Nanobody variants against UPF0234 protein A7sIIA15_00760

The target is UPF0234 protein A7sIIA15_00760, from Actinomycetota; the sequence shown may be one domain of it.

Target sequence: MAADASFDVTSKIDRMELDNAINQAIREIDTRFDFKNTGSKIELEGEKVLIEADTEERAKAALDVVKDKMIKRGVSLKHLDAGAPQLSGKIYKIAAPLKEGISTENAKKIAKLVRDEGPKSVKTQIQGDELRVTSKSRDDLQATMAMIKDGGWDFAVQFTNFR

Starting nanobody: QVQLQESGGGLVQAGGSLRLSCAASGNISSNSFFGWYRQAPGKEREFVAGILDNTVLAYADSVKGRFTISRDNAKNTVYLQMNSLKPEDTAVYYCAVLIVLRGRRGDYEKYWGQGTQVTVSS

The predicted pose of the binder on its target:
Amino acid sequence: MAADASFDVTSKIDRMELDNAINQAIREIDTRFDFKNTGSKIELEGEKVLIEADTEERAKAALDVVKDKMIKRGVSLKHLDAGAPQLSGKIYKIAAPLKEGISTENAKKIAKLVRDEGPKSVKTQIQGDELRVTSKSRDDLQATMAMIKDGGWDFAVQFTNFR
Amino acid sequence: QVQLQESGGGLVQAGGSLRLSCAASGNISSNSFFGWYRQAPGKEREFVAGILDNTVLAYADSVKGRFTISRDNAKNTVYLQMNSLKPEDTAVYYCAVLIVLRGRRGDYEKYWGQGTQVTVSS
């Protein structure tokens, strides 16, 4: 009995590429003259990016450097939930939690797109923080993947486990 | 409207390498799926590798670690780098693109290239 073709829709950070992006941002902050002697600092601490600087504007500029490196490394900015700069003593801090996983609400949005606009053969199943997409037709499945990728979501999506 | 032209096939000894190219003409969105397929004599056409935009999606198990798909959006060209070739890789290799059409029920068109022969001698 031949199994249907399938893939999973996920929202997971490529951790190696994120680490590379953060290290590149740290190196840039360490070498740029406009950050010298400003107390500017970028750290990746567990599931969040932490930024410190001497002014609100400089903290935002350091965050922009992080974002630029993430883009260059192919890490979606939709994984980054940057908060507003907060003054703590004499330094401004930004905490930017990293977001992963597809919520049930967001999985339902994807499932609705597939049901309403996708090929008839394609089915979806919510599995934890991922969405399994299956079809007996590989072409239908591949067209559906392109539809989902072009869906304009406010959360990051990736595709894995192609069968 | 969309035409695909494969090139780079040929005769190569086992263990050798070839690089296939698939040049697409026409107006193709970067969000179109490109795939490489192959068909050996007397066998059904099988999926080899796929790419959506610049993200590699999949490789057939039989080619993992040996073949690499890539895409140059500026040239509208998809490549298949084939290393460590084996006689069982002998086939006609086809490029395909799926273009999703606007409308309900996920309408799409699939375009195929003419194919390019790859022959791997022992």

All structures and binding outcomes here were computed from predicted interfaces, and none has been measured.

The first variant put leucine in place of Asp53 in CDR2 and tryptophan in place of Leu98 in CDR3. In the parent sequence, here the starting nanobody, Asp53 made slight contact with the target's Lys149, and Leu98 lay against its Asp139 and Gln142. If both changes were applied, predicted binding would go down sharply. The model gave no trustworthy placement, so no new contacts can be read. Tryptophan's bulk may not fit where leucine did, though the pair was not separated. The parent stayed.

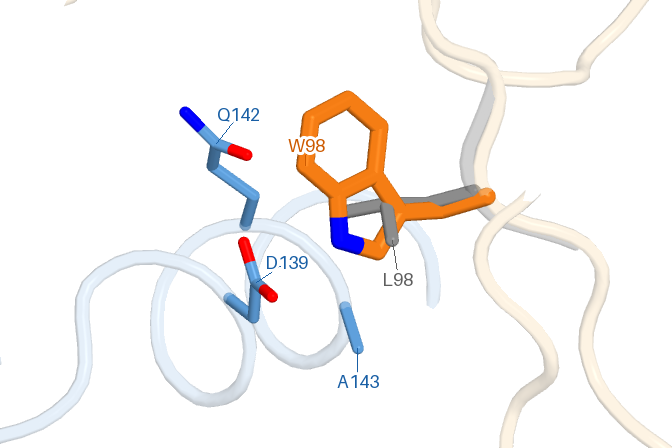
Close-up of tryptophan in place of Leu98, old side chain gray and new one orange, near the target's Asp139, Gln142 and Ala143 in blue. The close-ups each come from a single predicted structure, whose polar contacts are dashed; the text counts only contacts that most of the models share.

The next variant had two changes in CDR1: arginine in place of Asn31, which lightly touched the target's Ala146, Lys149 and Asp150, and leucine in place of Phe33, which lay against Gln142. Together they appeared to have almost no effect on predicted binding. Arg31 formed a salt bridge with Asp150, as opposite charges allow, and Leu33 kept the contact with Gln142. The new salt bridge brought no visible net gain, and the parent was kept.

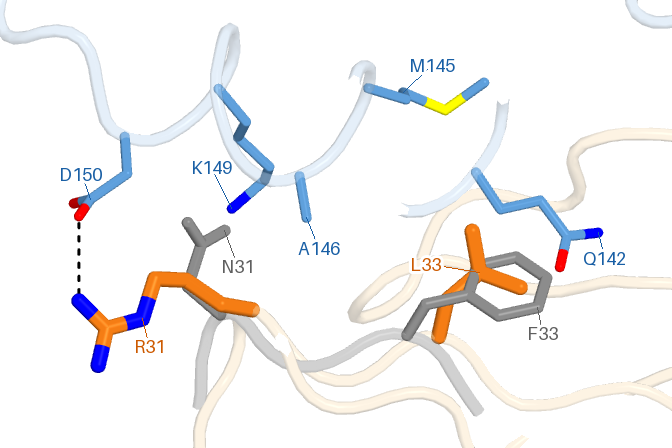
Close-up of arginine in place of Asn31 and leucine in place of Phe33, near the target's Gln142, Met145, Ala146, Lys149 and Asp150.

Phenylalanine in place of Asp53 was then paired with serine in place of Tyr108 in CDR3. Asp53 still only grazed Lys149, while Tyr108 rested on the target's Asp139, Asp140 and Ala143 and hydrogen-bonded to Asp140, both its side chain and its backbone. With these changes, binding was predicted to go down. No reliable pose emerged. Serine is too small to replace tyrosine's broad contact, which may be part of the reason. Neither change was carried forward.

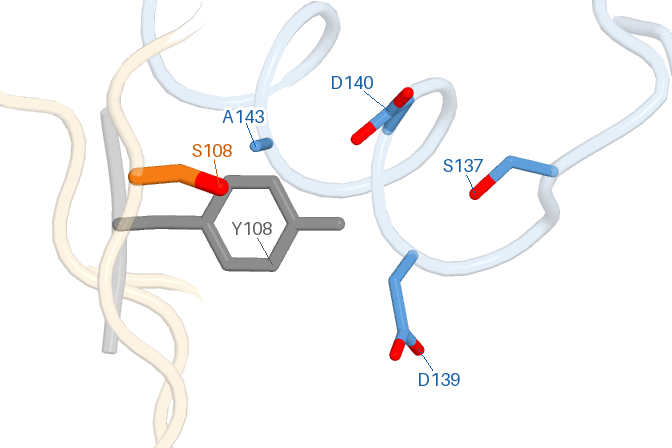
Close-up of serine in place of Tyr108, near the target's Ser137, Asp139, Asp140 and Ala143.

Another variant had isoleucine in place of Leu52 in CDR2 and lysine in place of Arg104 in CDR3. Leu52 lay against the target's Met145, Ala146 and Lys149; Arg104 made only slight contact with Glu117. The pair appeared to leave predicted binding about where it was. Ile52 kept Ala146 and Lys149 but lost Met145, and Lys104 had no steady contact. Isoleucine is as greasy as leucine, which may be why little changed. The parent stayed.

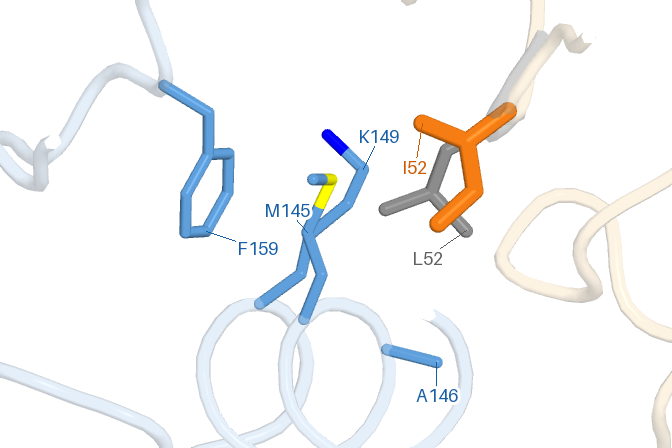
Close-up of isoleucine in place of Leu52, near the target's Met145, Ala146, Lys149 and Phe159.

Aspartate in place of Ala58 in CDR2 came with isoleucine in place of Gly106 in CDR3. Ala58 touched the target's Phe162, and Gly106 shared a backbone-to-backbone hydrogen bond with Glu117. If both changes were made, predicted binding would go up. Asp58 formed a salt bridge with Arg138 and kept Phe162; Ile106 kept the backbone bond and reached Gly118, Pro119 and Met147. Asp53 also gained a salt bridge with Lys149. Added charge pairing and greasy contact may both have helped, in unknown shares. Both changes were carried into the parent sequence.

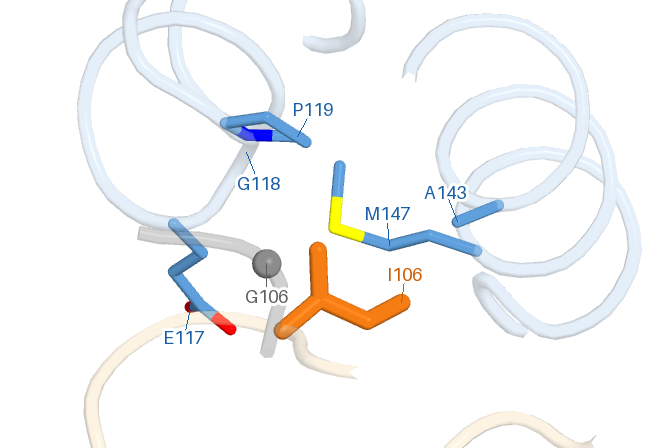
Close-up of isoleucine in place of Gly106, near the target's Glu117, Gly118, Pro119, Ala143 and Met147.

Glutamate in place of Asp53 and phenylalanine in place of Leu98 followed. Asp53 now held its salt bridge with the target's Lys149, and Leu98 lay against Asp139 and Ala143. The two changes appeared to impair predicted binding badly, with no dependable pose. Glutamate keeps the negative charge, so charge alone does not explain the loss; phenylalanine's larger size at 98 is one possible cause. The parent was unchanged.

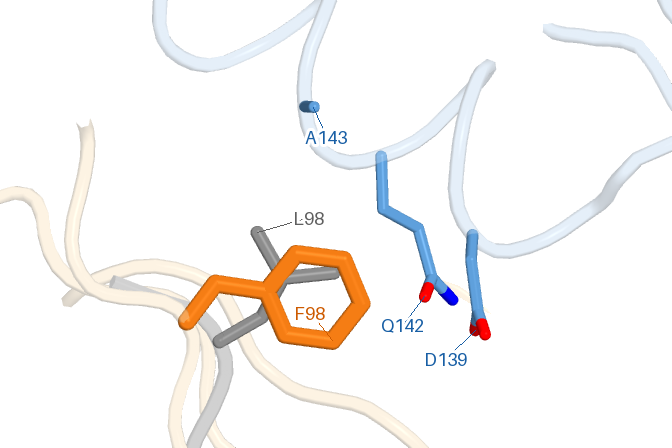
Close-up of phenylalanine in place of Leu98, near the target's Asp139, Gln142 and Ala143.

Isoleucine then stood in place of both Leu52 and Leu98. Leu52 touched the target's Met145, Ala146 and Lys149, and Leu98 touched Asp139 and Ala143. With both changes, binding was predicted to go down, and again the placement could not be trusted. Isoleucine at 52 had been tolerated in an earlier pairing, so the change at 98 is the likelier weak point, though this is not proven. The parent remained.

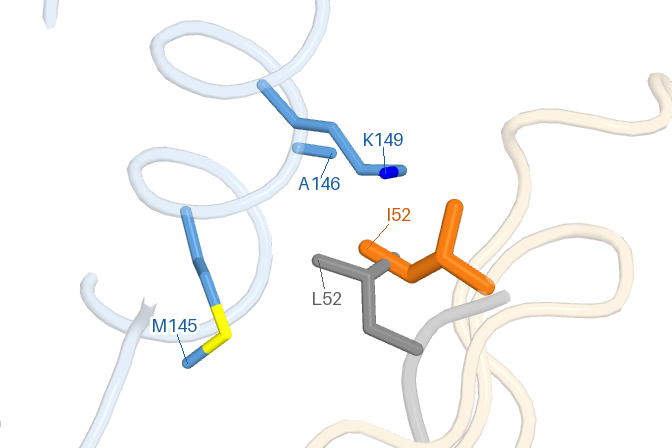
Close-up of isoleucine in place of Leu52, near the target's Met145, Ala146 and Lys149.

A further variant placed serine at two positions, in place of Leu57 in CDR2 and Arg105 in CDR3. Leu57 lay against the target's Met145 and Phe162. Arg105 touched Glu117, and its side chain hydrogen-bonded to the backbone of Arg115, Asp116 and Gly118. The pair appeared to impair predicted binding severely, and no firm pose was found. Serine is short and uncharged, so it probably could not replace arginine's reach or leucine's greasy surface. Neither serine was kept.

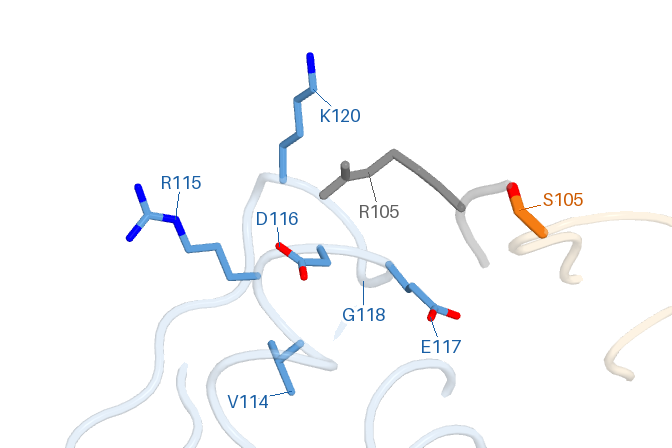
Close-up of serine in place of Arg105, near the target's Val114, Arg115, Asp116, Glu117, Gly118 and Lys120.

Isoleucine in place of Leu57 was joined by asparagine in place of Ile106. Leu57 touched the target's Met145 and Phe162; Ile106 touched Gly118, Pro119 and Met147 besides its backbone bond to Glu117. If both were applied, predicted binding would go down. Ile57 only grazed Phe162, and Asn106 kept the backbone bond but lost Met147. Asn31 also lost its contacts with Ala146, although Tyr37 and Val56 gained some. Polar asparagine probably suits greasy Met147 less well. The parent stayed.

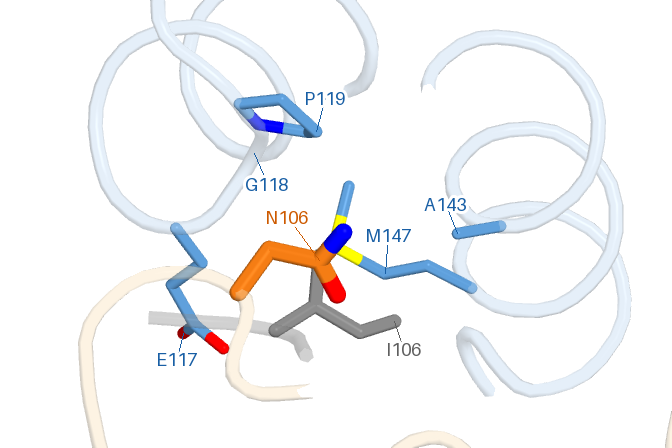
Close-up of asparagine in place of Ile106, near the target's Glu117, Gly118, Pro119, Ala143 and Met147.

Threonine in place of Val56 in CDR2 came with lysine in place of Arg105. Val56 lightly touched the target's Phe162, while Arg105 held Glu117 and the backbone of Arg115, Asp116 and Gly118. The pair appeared to improve predicted binding greatly. Thr56 rested on Phe159 and Phe162, yet Lys105 made only slight contact with Asp116 and Glu117, and Leu57 lost its contacts. Lysine does keep the positive charge beside acidic residues, but the contacts do not fully explain so large a gain. Both changes joined the parent sequence.

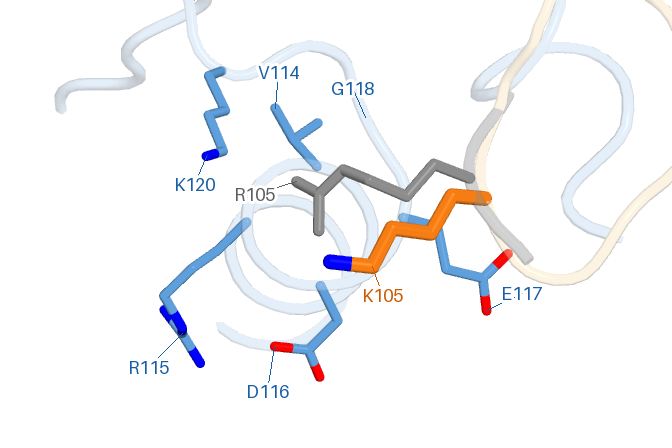
Close-up of lysine in place of Arg105, near the target's Val114, Arg115, Asp116, Glu117, Gly118 and Lys120.

Two CDR3 residues without steady target contact were changed next: lysine in place of Asp107 and tyrosine in place of Glu109. With both in place, binding was predicted to go up. Neither new residue touched the target. Elsewhere, Arg102 gained a salt bridge with Glu117 and a hydrogen bond to the backbone of Asp150, and Val100 reached Ala146. Removing two negative charges near an acidic stretch of the target may have eased repulsion. Both changes were carried forward.

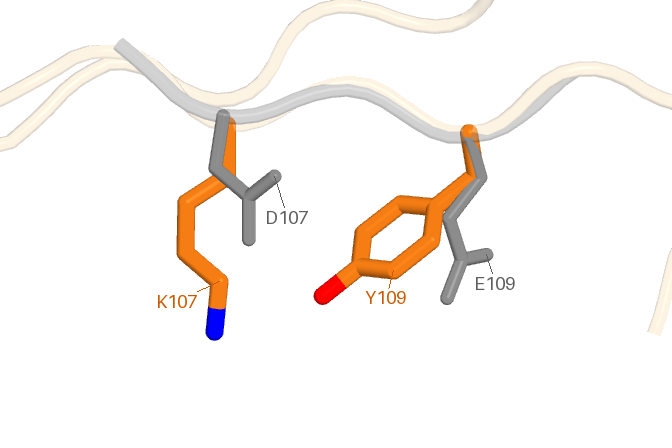
Close-up of lysine in place of Asp107 and tyrosine in place of Glu109; no target residue is close enough to be drawn.

Serine in place of Leu52 was combined with arginine in place of Thr56. Leu52 touched the target's Met145, Ala146 and Lys149, and Thr56 touched Phe159 and Phe162. These changes appeared to impair predicted binding strongly. Ser52 had no steady contact and Arg56 only grazed Phe162; Arg102 and Lys105 also lost backbone hydrogen bonds. The loss of greasy surface at 52 is a likely contributor. The parent stayed.

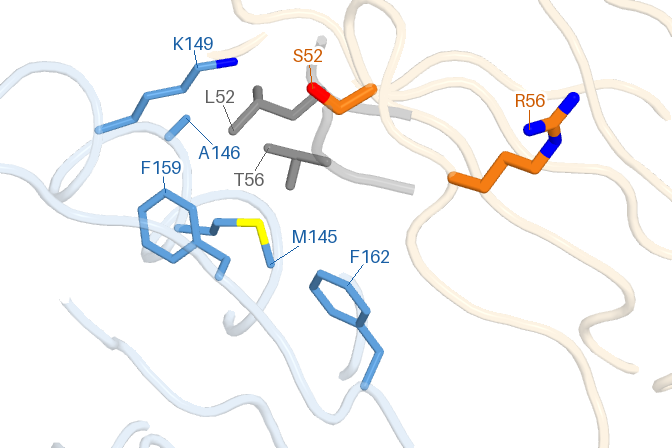
Close-up of serine in place of Leu52 and arginine in place of Thr56, near the target's Met145, Ala146, Lys149, Phe159 and Phe162.

Glutamate in place of Asp58 came with phenylalanine in place of Val100 in CDR3. Asp58 paired with the target's Arg138 and touched Phe162; Val100 lay against Ala143 and Ala146. If both were applied, predicted binding would go down. Both new residues kept the old contacts, but Arg102 lost its salt bridge with Glu117 and its bond to the backbone of Asp150. The extra bulk may have disturbed neighbors, though which change did so is unclear. Neither was kept.

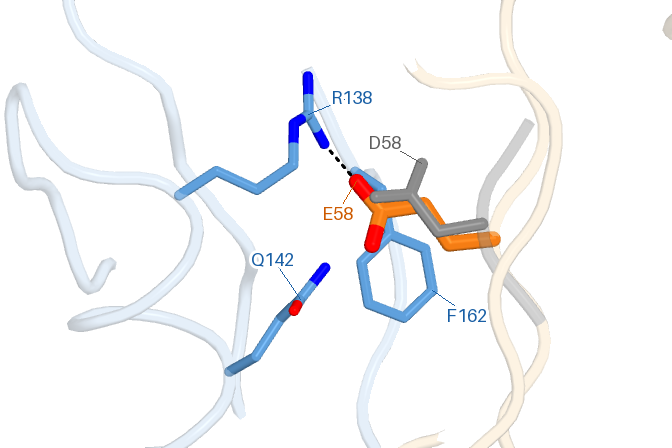
Close-up of glutamate in place of Asp58, near the target's Arg138, Gln142 and Phe162.

Lysine in place of Leu98 was tried with serine in place of Arg102. Leu98 touched the target's Asp139 and Ala143. Arg102 made salt bridges with Glu117 and Asp150, touched Met147, and hydrogen-bonded to the backbone of Asp150. The pair appeared to impair predicted binding severely, without a usable pose. Serine cannot form those salt bridges, which probably mattered. The parent was unchanged.

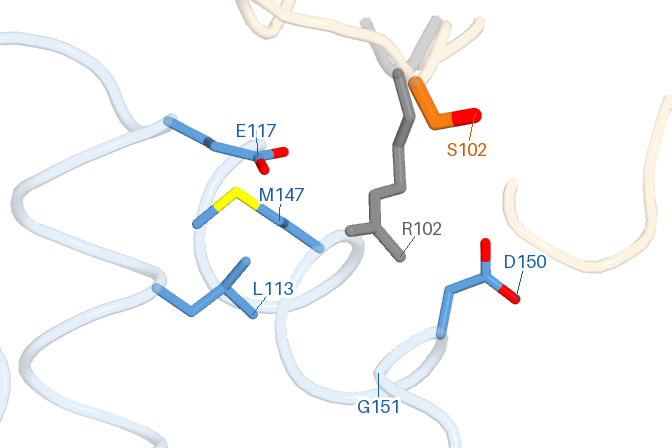
Close-up of serine in place of Arg102, near the target's Leu113, Glu117, Met147, Asp150 and Gly151.

Proline in place of Leu52 accompanied tyrosine in place of Arg102. Leu52 still lay against the target's Met145, Ala146 and Lys149, and Arg102 still bridged Glu117 and Asp150. With these changes, binding was predicted to go down sharply, and the pose was not reliable. Tyrosine has size but no positive charge for the two acids, a plausible part of the loss. The parent stayed.

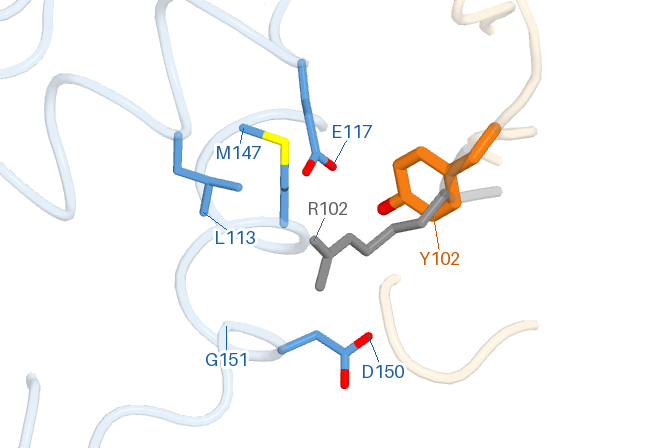
Close-up of tyrosine in place of Arg102, near the target's Leu113, Glu117, Met147, Asp150 and Gly151.

Another variant had lysine in place of Arg104, which only grazed the target's Asp116 and Glu117, and tryptophan in place of Tyr108, which held Asp139, Asp140 and Ala143. The pair appeared to have little effect on predicted binding. Lys104 made the same slight contacts; Trp108 kept Asp139, Ala143 and a hydrogen bond to Asp140. A large aromatic ring that can still hydrogen-bond seems an adequate substitute. The parent was retained.

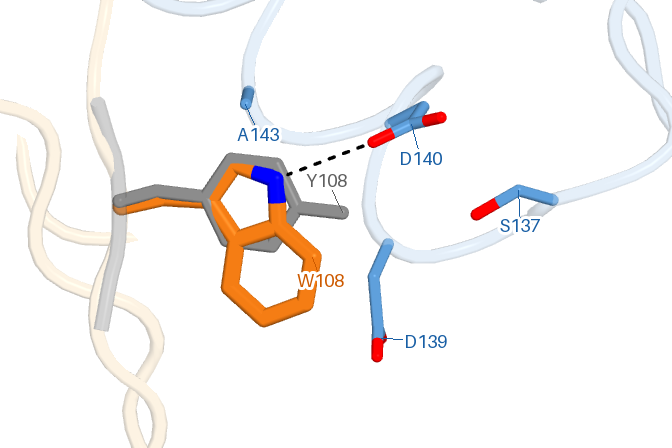
Close-up of tryptophan in place of Tyr108, near the target's Ser137, Asp139, Asp140 and Ala143.

Glutamine in place of Leu52 was paired with methionine in place of Lys105. Leu52 touched the target's Met145, Ala146 and Lys149; Lys105 touched Glu117 and hydrogen-bonded to the backbone of Gly118. If both were applied, predicted binding would go down sharply, with no credible pose. Methionine lacks lysine's charge and glutamine is more polar than leucine, so either change could have contributed. Neither was carried forward.

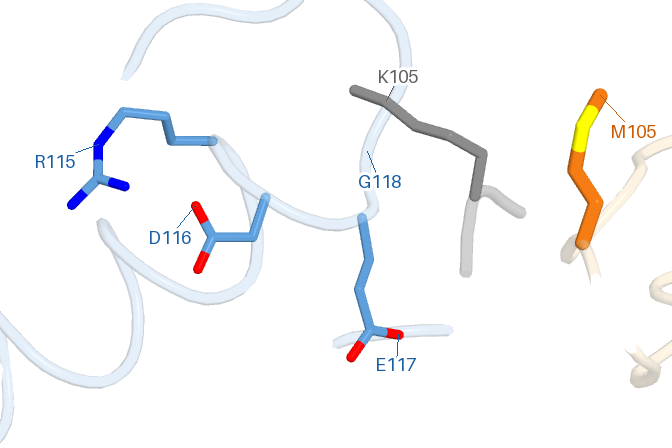
Close-up of methionine in place of Lys105, near the target's Arg115, Asp116, Glu117 and Gly118.

The best design overall was therefore the parent sequence carrying Asp58, Ile106, Thr56, Lys105, Lys107 and Tyr109, predicted to bind far better than the starting nanobody.

Best sequence: QVQLQESGGGLVQAGGSLRLSCAASGNISSNSFFGWYRQAPGKEREFVAGILDNTTLDYADSVKGRFTISRDNAKNTVYLQMNSLKPEDTAVYYCAVLIVLRGRKIKYYKYWGQGTQVTVSS

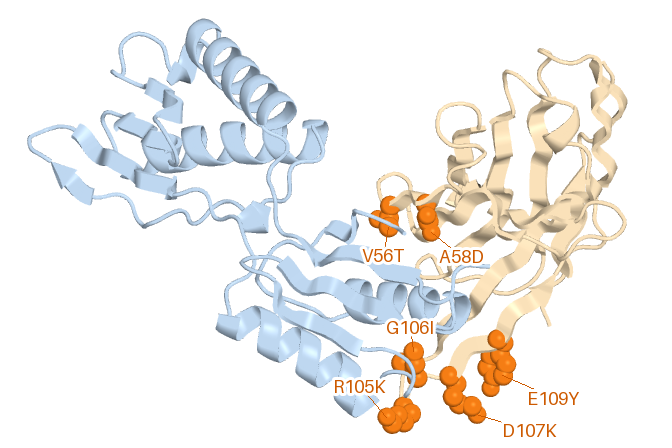
The whole complex, target pale blue and binder pale orange, with side chains that differ from the start as orange spheres.

The predictions favor a binder that matches greasy side chains to the target's helix around Ala143, Ala146 and Met147, and charged ones to the residues around it. Position 52 wants leucine; isoleucine passed once and failed once, while serine, proline and glutamine all came with large losses. Leucine also looks best at 98, where tryptophan, phenylalanine, isoleucine and lysine each fell in losing pairs. Position 106 favors isoleucine over asparagine, beside Pro119 and Met147.

For charge, arginine at 102 suits Glu117 and Asp150, and a positive residue at 105 suits the acidic stretch nearby. Aspartate at 58 faces Arg138, and aspartate at 53 faces Lys149; no replacement at 53 did well, though each came with a second change. Position 108 favors a large aromatic, tyrosine or tryptophan, and threonine at 56 looks better than arginine against Phe159 and Phe162.

What to avoid, on these predictions, is a small or polar residue at 52, loss of positive charge at 102 or 105, and perhaps negative charge at 107 and 109. Because every variant carried two changes, these lessons about single positions remain tentative.